The target is the putative catalytic core domain of a bacterial MazG NTP pyrophosphohydrolase, and the binder is an 88-residue minibinder.

Target sequence: MALNHRAIGLANELGELSEIIVKIKKLPINNSKRINIIEELGDMCWYLAGVARFLGQDIKPKKVLQYQIHNASDLHQLITKMAIQIGKITEIIKAATYFGKPINCKELSTAFDKLVFAISYLCKTINVSLEAVLKKNIDKLRIRYPEKFTEEKALNRDRSQERKALSK

Starting binder sequence: MSEEKEKELKELLEEGKITEEEYEVLKAIVSGNLYEKLPDGKTAIEKYVDIYQRTGRVLNLNALFLIDTDEENDALVEAFEEELRKRR

Modelled complex:
Amino acid sequence: MALNHRAIGLANELGELSEIIVKIKKLPINNSKRINIIEELGDMCWYLAGVARFLGQDIKPKKVLQYQIHNASDLHQLITKMAIQIGKITEIIKAATYFGKPINCKELSTAFDKLVFAISYLCKTINVSLEAVLKKNIDKLRIRYPEKFTEEKALNRDRSQERKALSK
Amino acid sequence: MSEEKEKELKELLEEGKITEEEYEVLKAIVSGNLYEKLPDGKTAIEKYVDIYQRTGRVLNLNALFLIDTDEENDALVEAFEEELRKRR
């Protein structure tokens, strides 16, 4: 259930990001579109964080080759790569939710990592760190949902206590 | 290298998205053989940087997504950047 909601959210944010990217005909990306991309990446990472928690992983930037994205065509191809990985994430989660298959954590982790790799390339292209994207999203959510962050802090304390108990 | 990854590289070649020179380099890179010498005496990394310096482009984005692990990806990025530095 929680993972299924994450997959739906990832697909939604990919659609919103794609609407921006399809209108970009040349580089560099203007500042208005850059800001909108940062916001949609943050929202995408919010949903991806649920997958990360399931895997016991963090969302961290990947090393990327400089100058890989030269033009709009390269940028559009990058969106296609994100779509493929989100589709794989959705397929794995759908199989577990609707067909009772155990989650293949290796396949899920590979798709997760490749999605973060694509996100890292987009961050490089628009000259923003993934850390800044995540921080801006958290700051936005703290303003909009202060009660949710109070609840989230309590949940994080419970997990930390559980982890320590299991480690002993 | 898996049959699936080799098939994907061949498809890129057949579709004209990579050259035969690039195909040989990518086979080595995707297999993790960054520093093994190819028949012409150059390593895959040396040839990769040669192509970049000649064309201004790094290798095809689709091929880079065939690399499955952070370790393999990091090794490639570090090797590419080190080779560029040596040529300065």
């Amino acid at each position: 259930m929680a993972l299924n909601h994450r997959a739906i959210g990832l697909a939604n944010e990919l659609g919103e990001l794609s609407e921006i990217i399809v209108k970009i005909k040349k580089l560099p990306i203007n500042n208005s579109k850059r800001i909108n991309i940062i916001e949609e990446l943050g929202d995408m990472c919010w949903y991806l964080a649920g997958v990360a928690r399931f895997l016991g992983q963090d969302i961290k930037p990947k090393k990327v080759l400089q100058y890989q994205i030269h033009n709009a065509s390269d940028l559009h191809q990058l969106i296609t790569k994100m779509a493929i990985q989100i589709g794989k994430i959705t397929e794995i989660i759908k199989a577990a939710t609707y067909f009772g298959k155990p989650i293949n954590c290796k396949e899920l982790s590979t798709a997760f990592d490749k999605l973060v790799f694509a996100i890292s390339y987009l961050c490089k292209t628009i000259n923003v760190s993934l850390e800044a994207v995540l921080k801006k999203n958290i700051d936005k959510l703290r303003i909009r949902y202060p009660e949710k962050f109070t609840e989230e802090k309590a949940l994080n304390r419970d997990r930390s206590q559980e982890r320590k108990a299991l480690s002993k | 290298m898996s049959e699936e990854k080799e098939k994907e590289l061949k498809e890129l070649l057949e579709e004209g998205k990579i050259t035969e020179e690039e195909y040989e380099v990518l086979k080595a890179i995707v297999s993790g053989n960054l520093y093994e010498k190819l028949p012409d005496g150059k390593t895959a990394i040396e040839k990769y940087v040669d192509i970049y310096q000649r064309t201004g482009r790094v290798l095809n984005l689709n091929a880079l997504f065939l690399i499955d692990t952070d370790e393999e990806n990091d090794a490639l990025v570090e090797a590419f950047e080190e080779e560029l530095r040596k040529r300065r």

The site on the target comprises a loop from Lys62 to Asn71, a helix carrying Asp74, Gln77, Leu78 and Lys81, and another helical stretch carrying Lys114, Phe117, Ala118 and Tyr121. Every structure and binding effect here is computed, with nothing measured. Each step makes edits to the parent, meaning the best binder so far.

## Step 1

Q: Does N73F/V77A/L84I give better predicted affinity than the parent has?

A: No, far poorer, and the complex cannot be modelled reliably. In the parent, binder Asn73 hydrogen-bonds to the backbone of target Lys63, while binder Val77 rests against target Lys63, Val64 and Leu65. Phenylalanine cannot make that bond and alanine offers less surface, so either may hurt. Binder Leu84 has no lasting contact to lose.

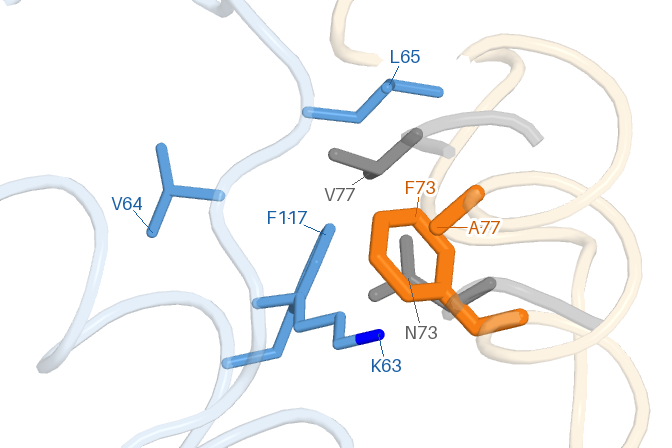
N73F and V77A near target Lys63, Leu65 and Phe117, with old side chains gray, new ones orange and target residues blue. Only one of the repeated predictions is pictured each time, with dashes for its possible hydrogen bonds; some don't hold up in repeat predictions, and the text doesn't count them.

## Step 2

Q: Is N60S/L61S/L76M worth synthesizing for tighter binding?

A: No, it is predicted to bind far worse. Binder Leu61 lies against target Gln68, Gln77 and Leu78, and the small, polar serine loses all of that, a likely cause. Binder Ser60 makes no stable contact either. Binder Met76 reaches target Leu65, but binder Leu64 leaves it.

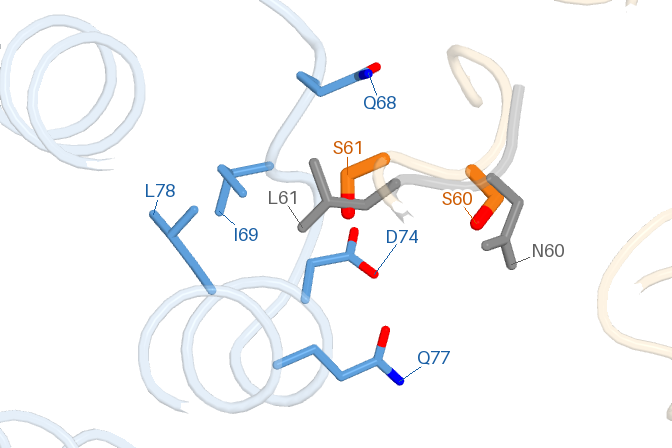
L61S and N60S near target Gln68, Gln77 and Leu78.

## Step 3

Q: Would Y48L/N73M/L76Y bind less well than the parent?

A: Yes, far less well in the prediction. Binder Met73 keeps asparagine's contact with target Phe117 but drops the hydrogen bond to the target's Lys63 backbone, again suggesting that this bond matters. Binder Tyr76 settles against target Leu65, while binder positions 48 and 64 lose touch with it.

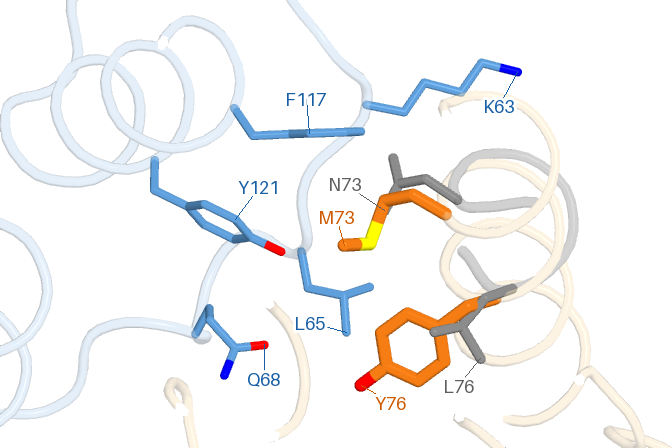
N73M and L76Y near target Lys63, Leu65 and Phe117.

## Step 4

Q: Is R57T/V58T/F65E worse at binding than the parent?

A: Yes, it is predicted to be worse. Binder Phe65 nestles among target Leu78, Lys81, Lys114, Phe117 and Ala118. Glutamate forms a salt bridge with Lys81 and still touches Phe117 but gives up the rest, probably a poor trade on this greasy patch. Binder Thr57 loses arginine's salt bridge to target Asp74, while binder Thr58 gains a hydrogen bond to target Gln68.

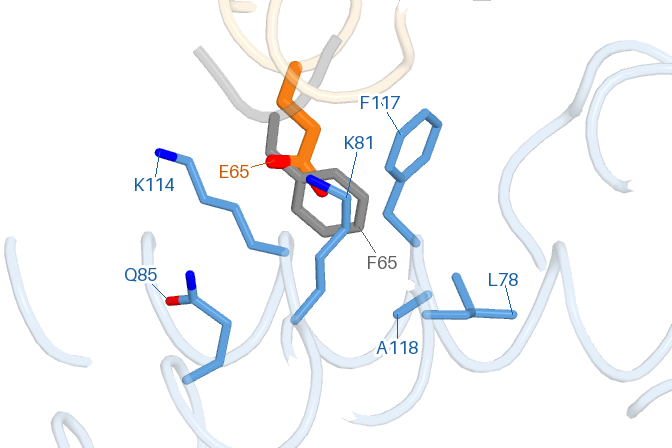
F65E among target Leu78, Lys81, Lys114 and Phe117.

## Step 5

Q: I'm curious: does T55K/N62F/N73F hold the target more firmly than the parent does?

A: No, it is expected to hold far less firmly, and no trustworthy complex emerges. In the parent, binder Asn62 hydrogen-bonds to target Lys81, and binder Asn73 to the target's loop backbone. Bulky rings can replace neither bond, which may explain the result. Binder Thr55 makes no regular contact.

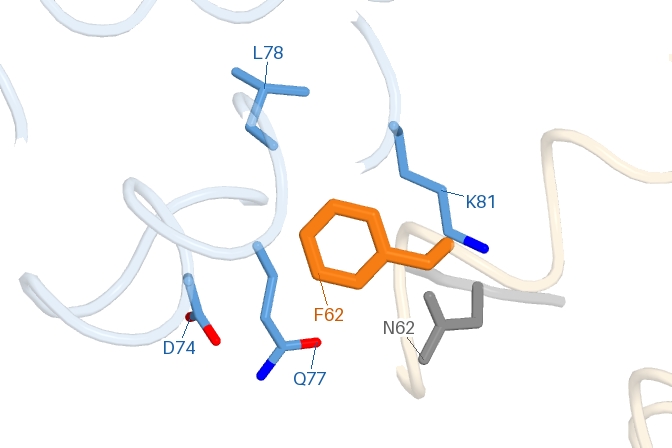
N62F near target Gln77, Leu78 and Lys81.

## Step 6

Q: Does G56P/V58I/D68E leave affinity intact?

A: Yes, predicted affinity is about the same, and the parent stays. Binder Pro56 leans on target His70 as binder Arg57 leaves it. Binder Ile58 loses valine's contact with target Gln68, and binder Glu68 loses aspartate's salt bridge to target Lys114. These contacts may be dispensable, or offset by gains that include binder Leu61 reaching target Tyr121.

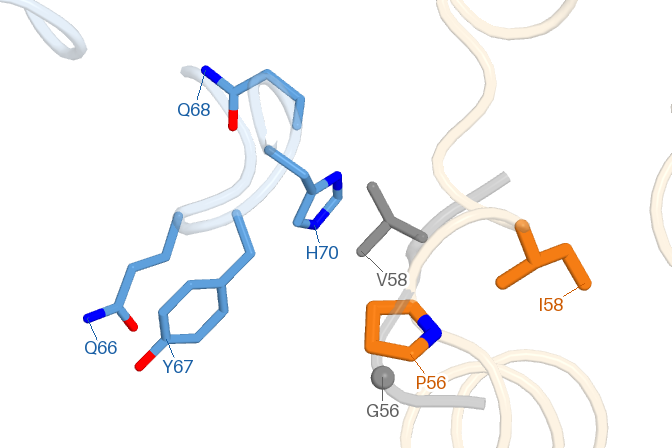
V58I and G56P near target Gln68 and His70.

## Step 7

Q: Does G56P/F65M/F80L improve on the parent's predicted affinity?

A: No, it is poorer. Binder Met65 keeps target Lys81, Lys114 and Phe117 but lets go of Leu78 and Ala118, so the flexible chain seems to fit less well. Binder Leu59 also loses its backbone hydrogen bond to target Gln68. Binder Pro56 again meets target His70, and binder Leu80 retains phenylalanine's contact with target Leu65.

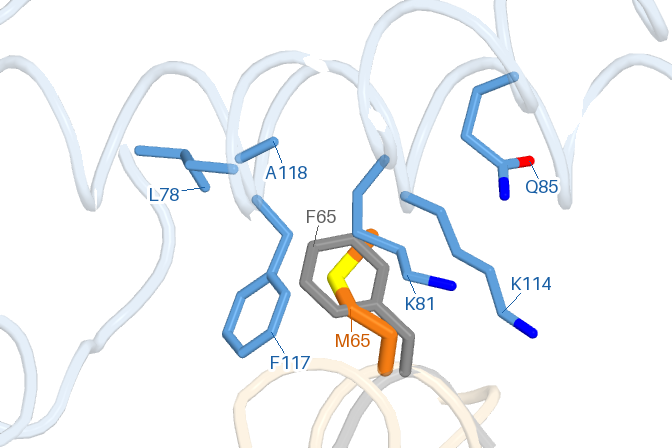
F65M among target Leu78, Lys81, Phe117 and Ala118.

## Step 8

Q: For tighter binding, is R57E/L61F/F65M worth making?

A: No, the prediction is far worse, with no dependable binding geometry. Glutamate at binder position 57 could repel target Asp74, the arginine's former partner. Phenylalanine may crowd the space binder Leu61 occupies beside target Leu78, and Met65 has already appeared in a weaker binder. Their effects cannot be separated.

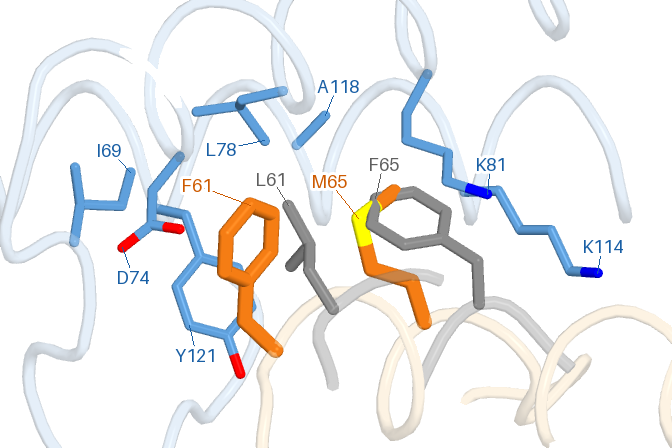
F65M and L61F near target Leu78, Lys81 and Tyr121.

## Step 9

Q: Would V58L/D70A/E78Q bind the target less well than the parent?

A: Yes, far less well, as modelled. Binder Asp70 and Glu78 form salt bridges with target Lys62 and Lys63 respectively, and the neutral replacements remove both, plausibly loosening the hold on this positive loop. Binder Leu58 adds contact with target Leu65, but binder Leu61 slips off target Gln77 and Leu78.

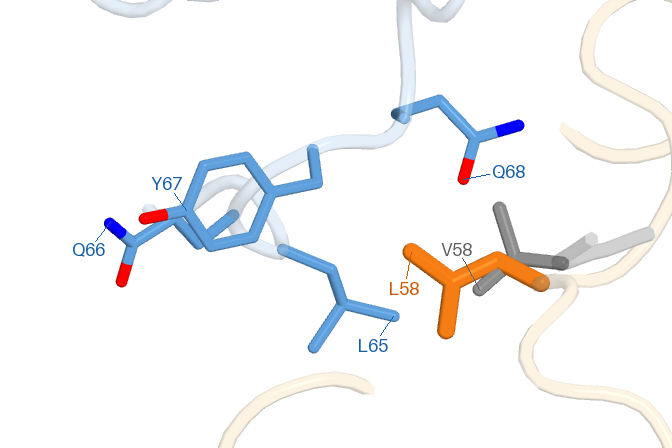
V58L near target Leu65 and Gln68.

## Step 10

Q: Is R57K/L76I/F80I a worse binder than the parent?

A: No, it is predicted to be better, and it becomes the parent. The contacts do not explain why. Binder Lys57 gives up arginine's contacts with target His70 and Asp74, so that salt bridge appears unnecessary. Binder Ile80 still touches target Leu65, whereas binder Ile76 has no consistent contact and binder Tyr48 loses its own with Leu65.

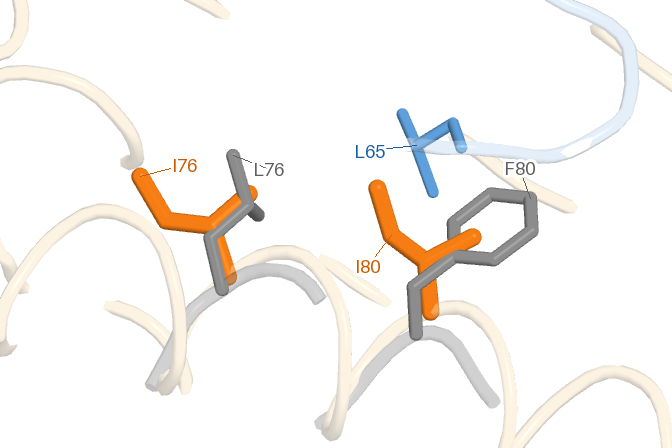
F80I and L76I beside target Leu65.

## Step 11

Q: I wonder, does F65Y/I80L/L84A leave the target more firmly bound than the parent does?

A: No, far less firmly by prediction, and the binder's placement is uncertain. Tyrosine adds a hydroxyl where binder Phe65 meets target Leu78, Phe117 and Ala118, perhaps leaving a polar group without room or a partner. The other edits alter binder Ile80, which touches target Leu65, and binder Leu84, which only grazes target Tyr67.

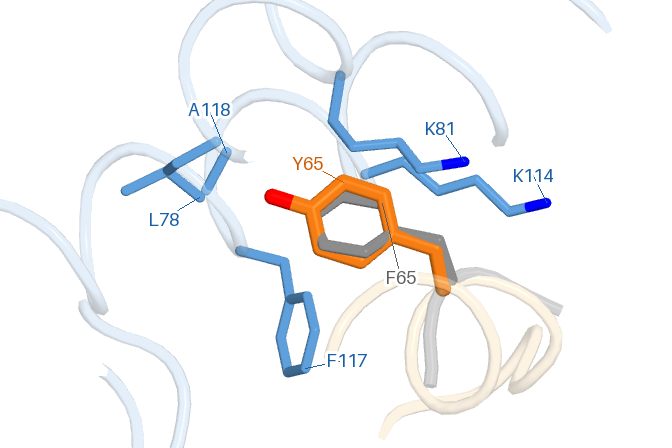
F65Y among target Leu78, Phe117 and Ala118.

## Step 12

Q: Does affinity stay intact with N73D/D74F/E78Q?

A: No, predicted affinity drops sharply, and no convincing complex is found. All three binder positions engage target Lys63 in the parent. Aspartate resembles binder Asn73 in shape but lacks its hydrogen-bond donor, phenylalanine replaces the acidic binder Asp74, and glutamine cannot keep binder Glu78's salt bridge. Together they probably undo the polar fit.

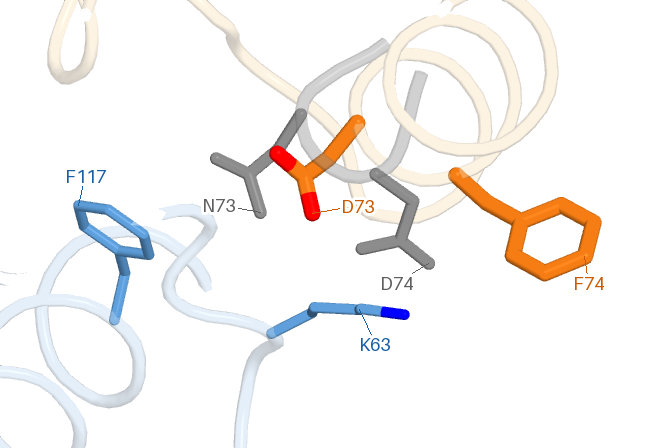
N73D and D74F near target Lys63 and Phe117.

## Step 13

Q: Does L59A/F65L/E81D give better predicted affinity than the parent has?

A: Yes, better, and this variant becomes the parent. Binder Leu65 keeps target Leu78, Lys81, Phe117 and Ala118, trading Lys114 for Tyr121, so a compact, branched side chain appears to suit the patch. Binder Ala59 bonds backbone to backbone with target Gln68, which needs no large side chain, and binder Asp81 has no lasting contact.

The whole binder also shifts. Its Glu8 now forms a salt bridge with target Lys81, which loses its earlier hydrogen bond to binder Asn62, and binder Lys17 reaches target His70. No single edit can be credited.

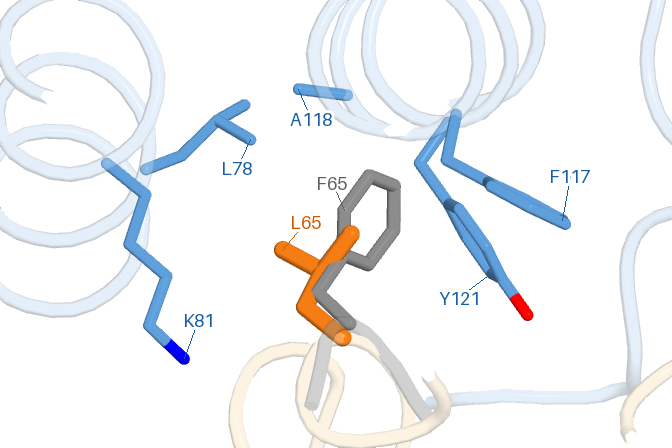
F65L among target Leu78, Phe117 and Tyr121, with the old binder laid onto the new pose.

## Step 14

Q: Is A59G/L61I/D70R worth synthesizing if I want tighter binding?

A: No, it is expected to bind far worse, and its pose is unresolved. Binder Leu61 now sits among target Tyr67, Ile69, Leu78 and Tyr121, where isoleucine's different branching may fit badly. Glycine could loosen the binder backbone that pairs with target Gln68, and arginine puts a positive charge where binder Asp70 pairs with target Lys62.

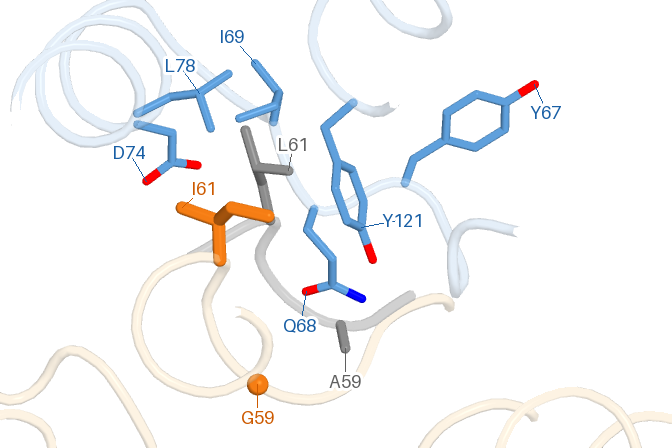
L61I and A59G near target Gln68, Ile69, Leu78 and Tyr121.

## Step 15

Q: Would E8W/L65M/D74Y bind less well than the parent?

A: Yes, far less well in the model, which offers no credible arrangement. Aromatic rings replace binder Glu8 and Asp74, whose salt bridges reach target Lys81 and Lys63 respectively. Methionine also displaces binder Leu65 from the patch around target Phe117. Both lost charge and poorer packing could contribute.

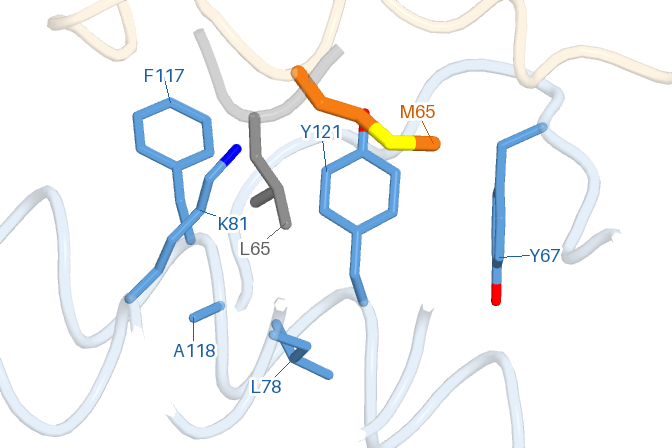
L65M near target Leu78, Phe117 and Tyr121, with the variant laid onto the earlier design's pose.

## Step 16

Q: Is L12A/L61W/D70S worse at binding than the parent?

A: Yes, it is predicted to be far worse, and the docking is unreliable. Tryptophan may be too large for binder Leu61's place between target Ile69, Leu78 and Tyr121. Serine removes the charge binder Asp70 presents to target Lys62. Binder Leu12 only brushes target Gln77.

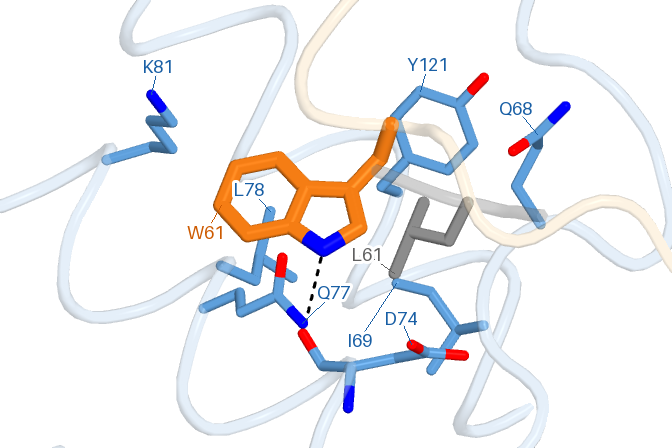
L61W near target Ile69, Leu78 and Tyr121.

## What this target wants

The best design comes from step 13 and carries R57K/L59A/F65L/L76I/F80I/E81D. It is predicted to bind far better than the start, with a confidently modelled interface.

Final binder sequence: MSEEKEKELKELLEEGKITEEEYEVLKAIVSGNLYEKLPDGKTAIEKYVDIYQRTGKVANLNALLLIDTDEENDAIVEAIDEELRKRR

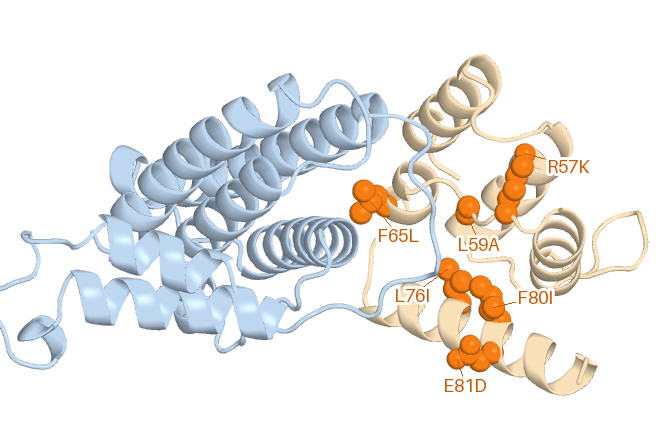
The final complex, with the target pale blue, the binder pale orange and side chains that differ from the start as orange spheres.

The predictions favor leucines at binder positions 61 and 65, covering target Leu78, Phe117, Ala118 and Tyr121 between them. Nonpolar binder Leu64, Ile76 and Val77 surround target Leu65, while the binder backbone at Ala59 and Leu61 pairs with target Gln68.

Around this core, they favor binder Asn73 for the target's Lys63 backbone, and acidic binder residues at positions 70, 74 and 8 for target Lys62, Lys63 and Lys81 respectively. Binder Lys17, Asn60 and Asn62 add polar contacts along the target from His70 to Lys81.

Variants fare worse in the predictions with serine, isoleucine or an aromatic at binder position 61, with glutamate, methionine or tyrosine at 65, or with Asn73 or the lysine-facing acids at 8, 70, 74 and 78 replaced. Because edits always come in groups, these preferences for individual positions remain inferences.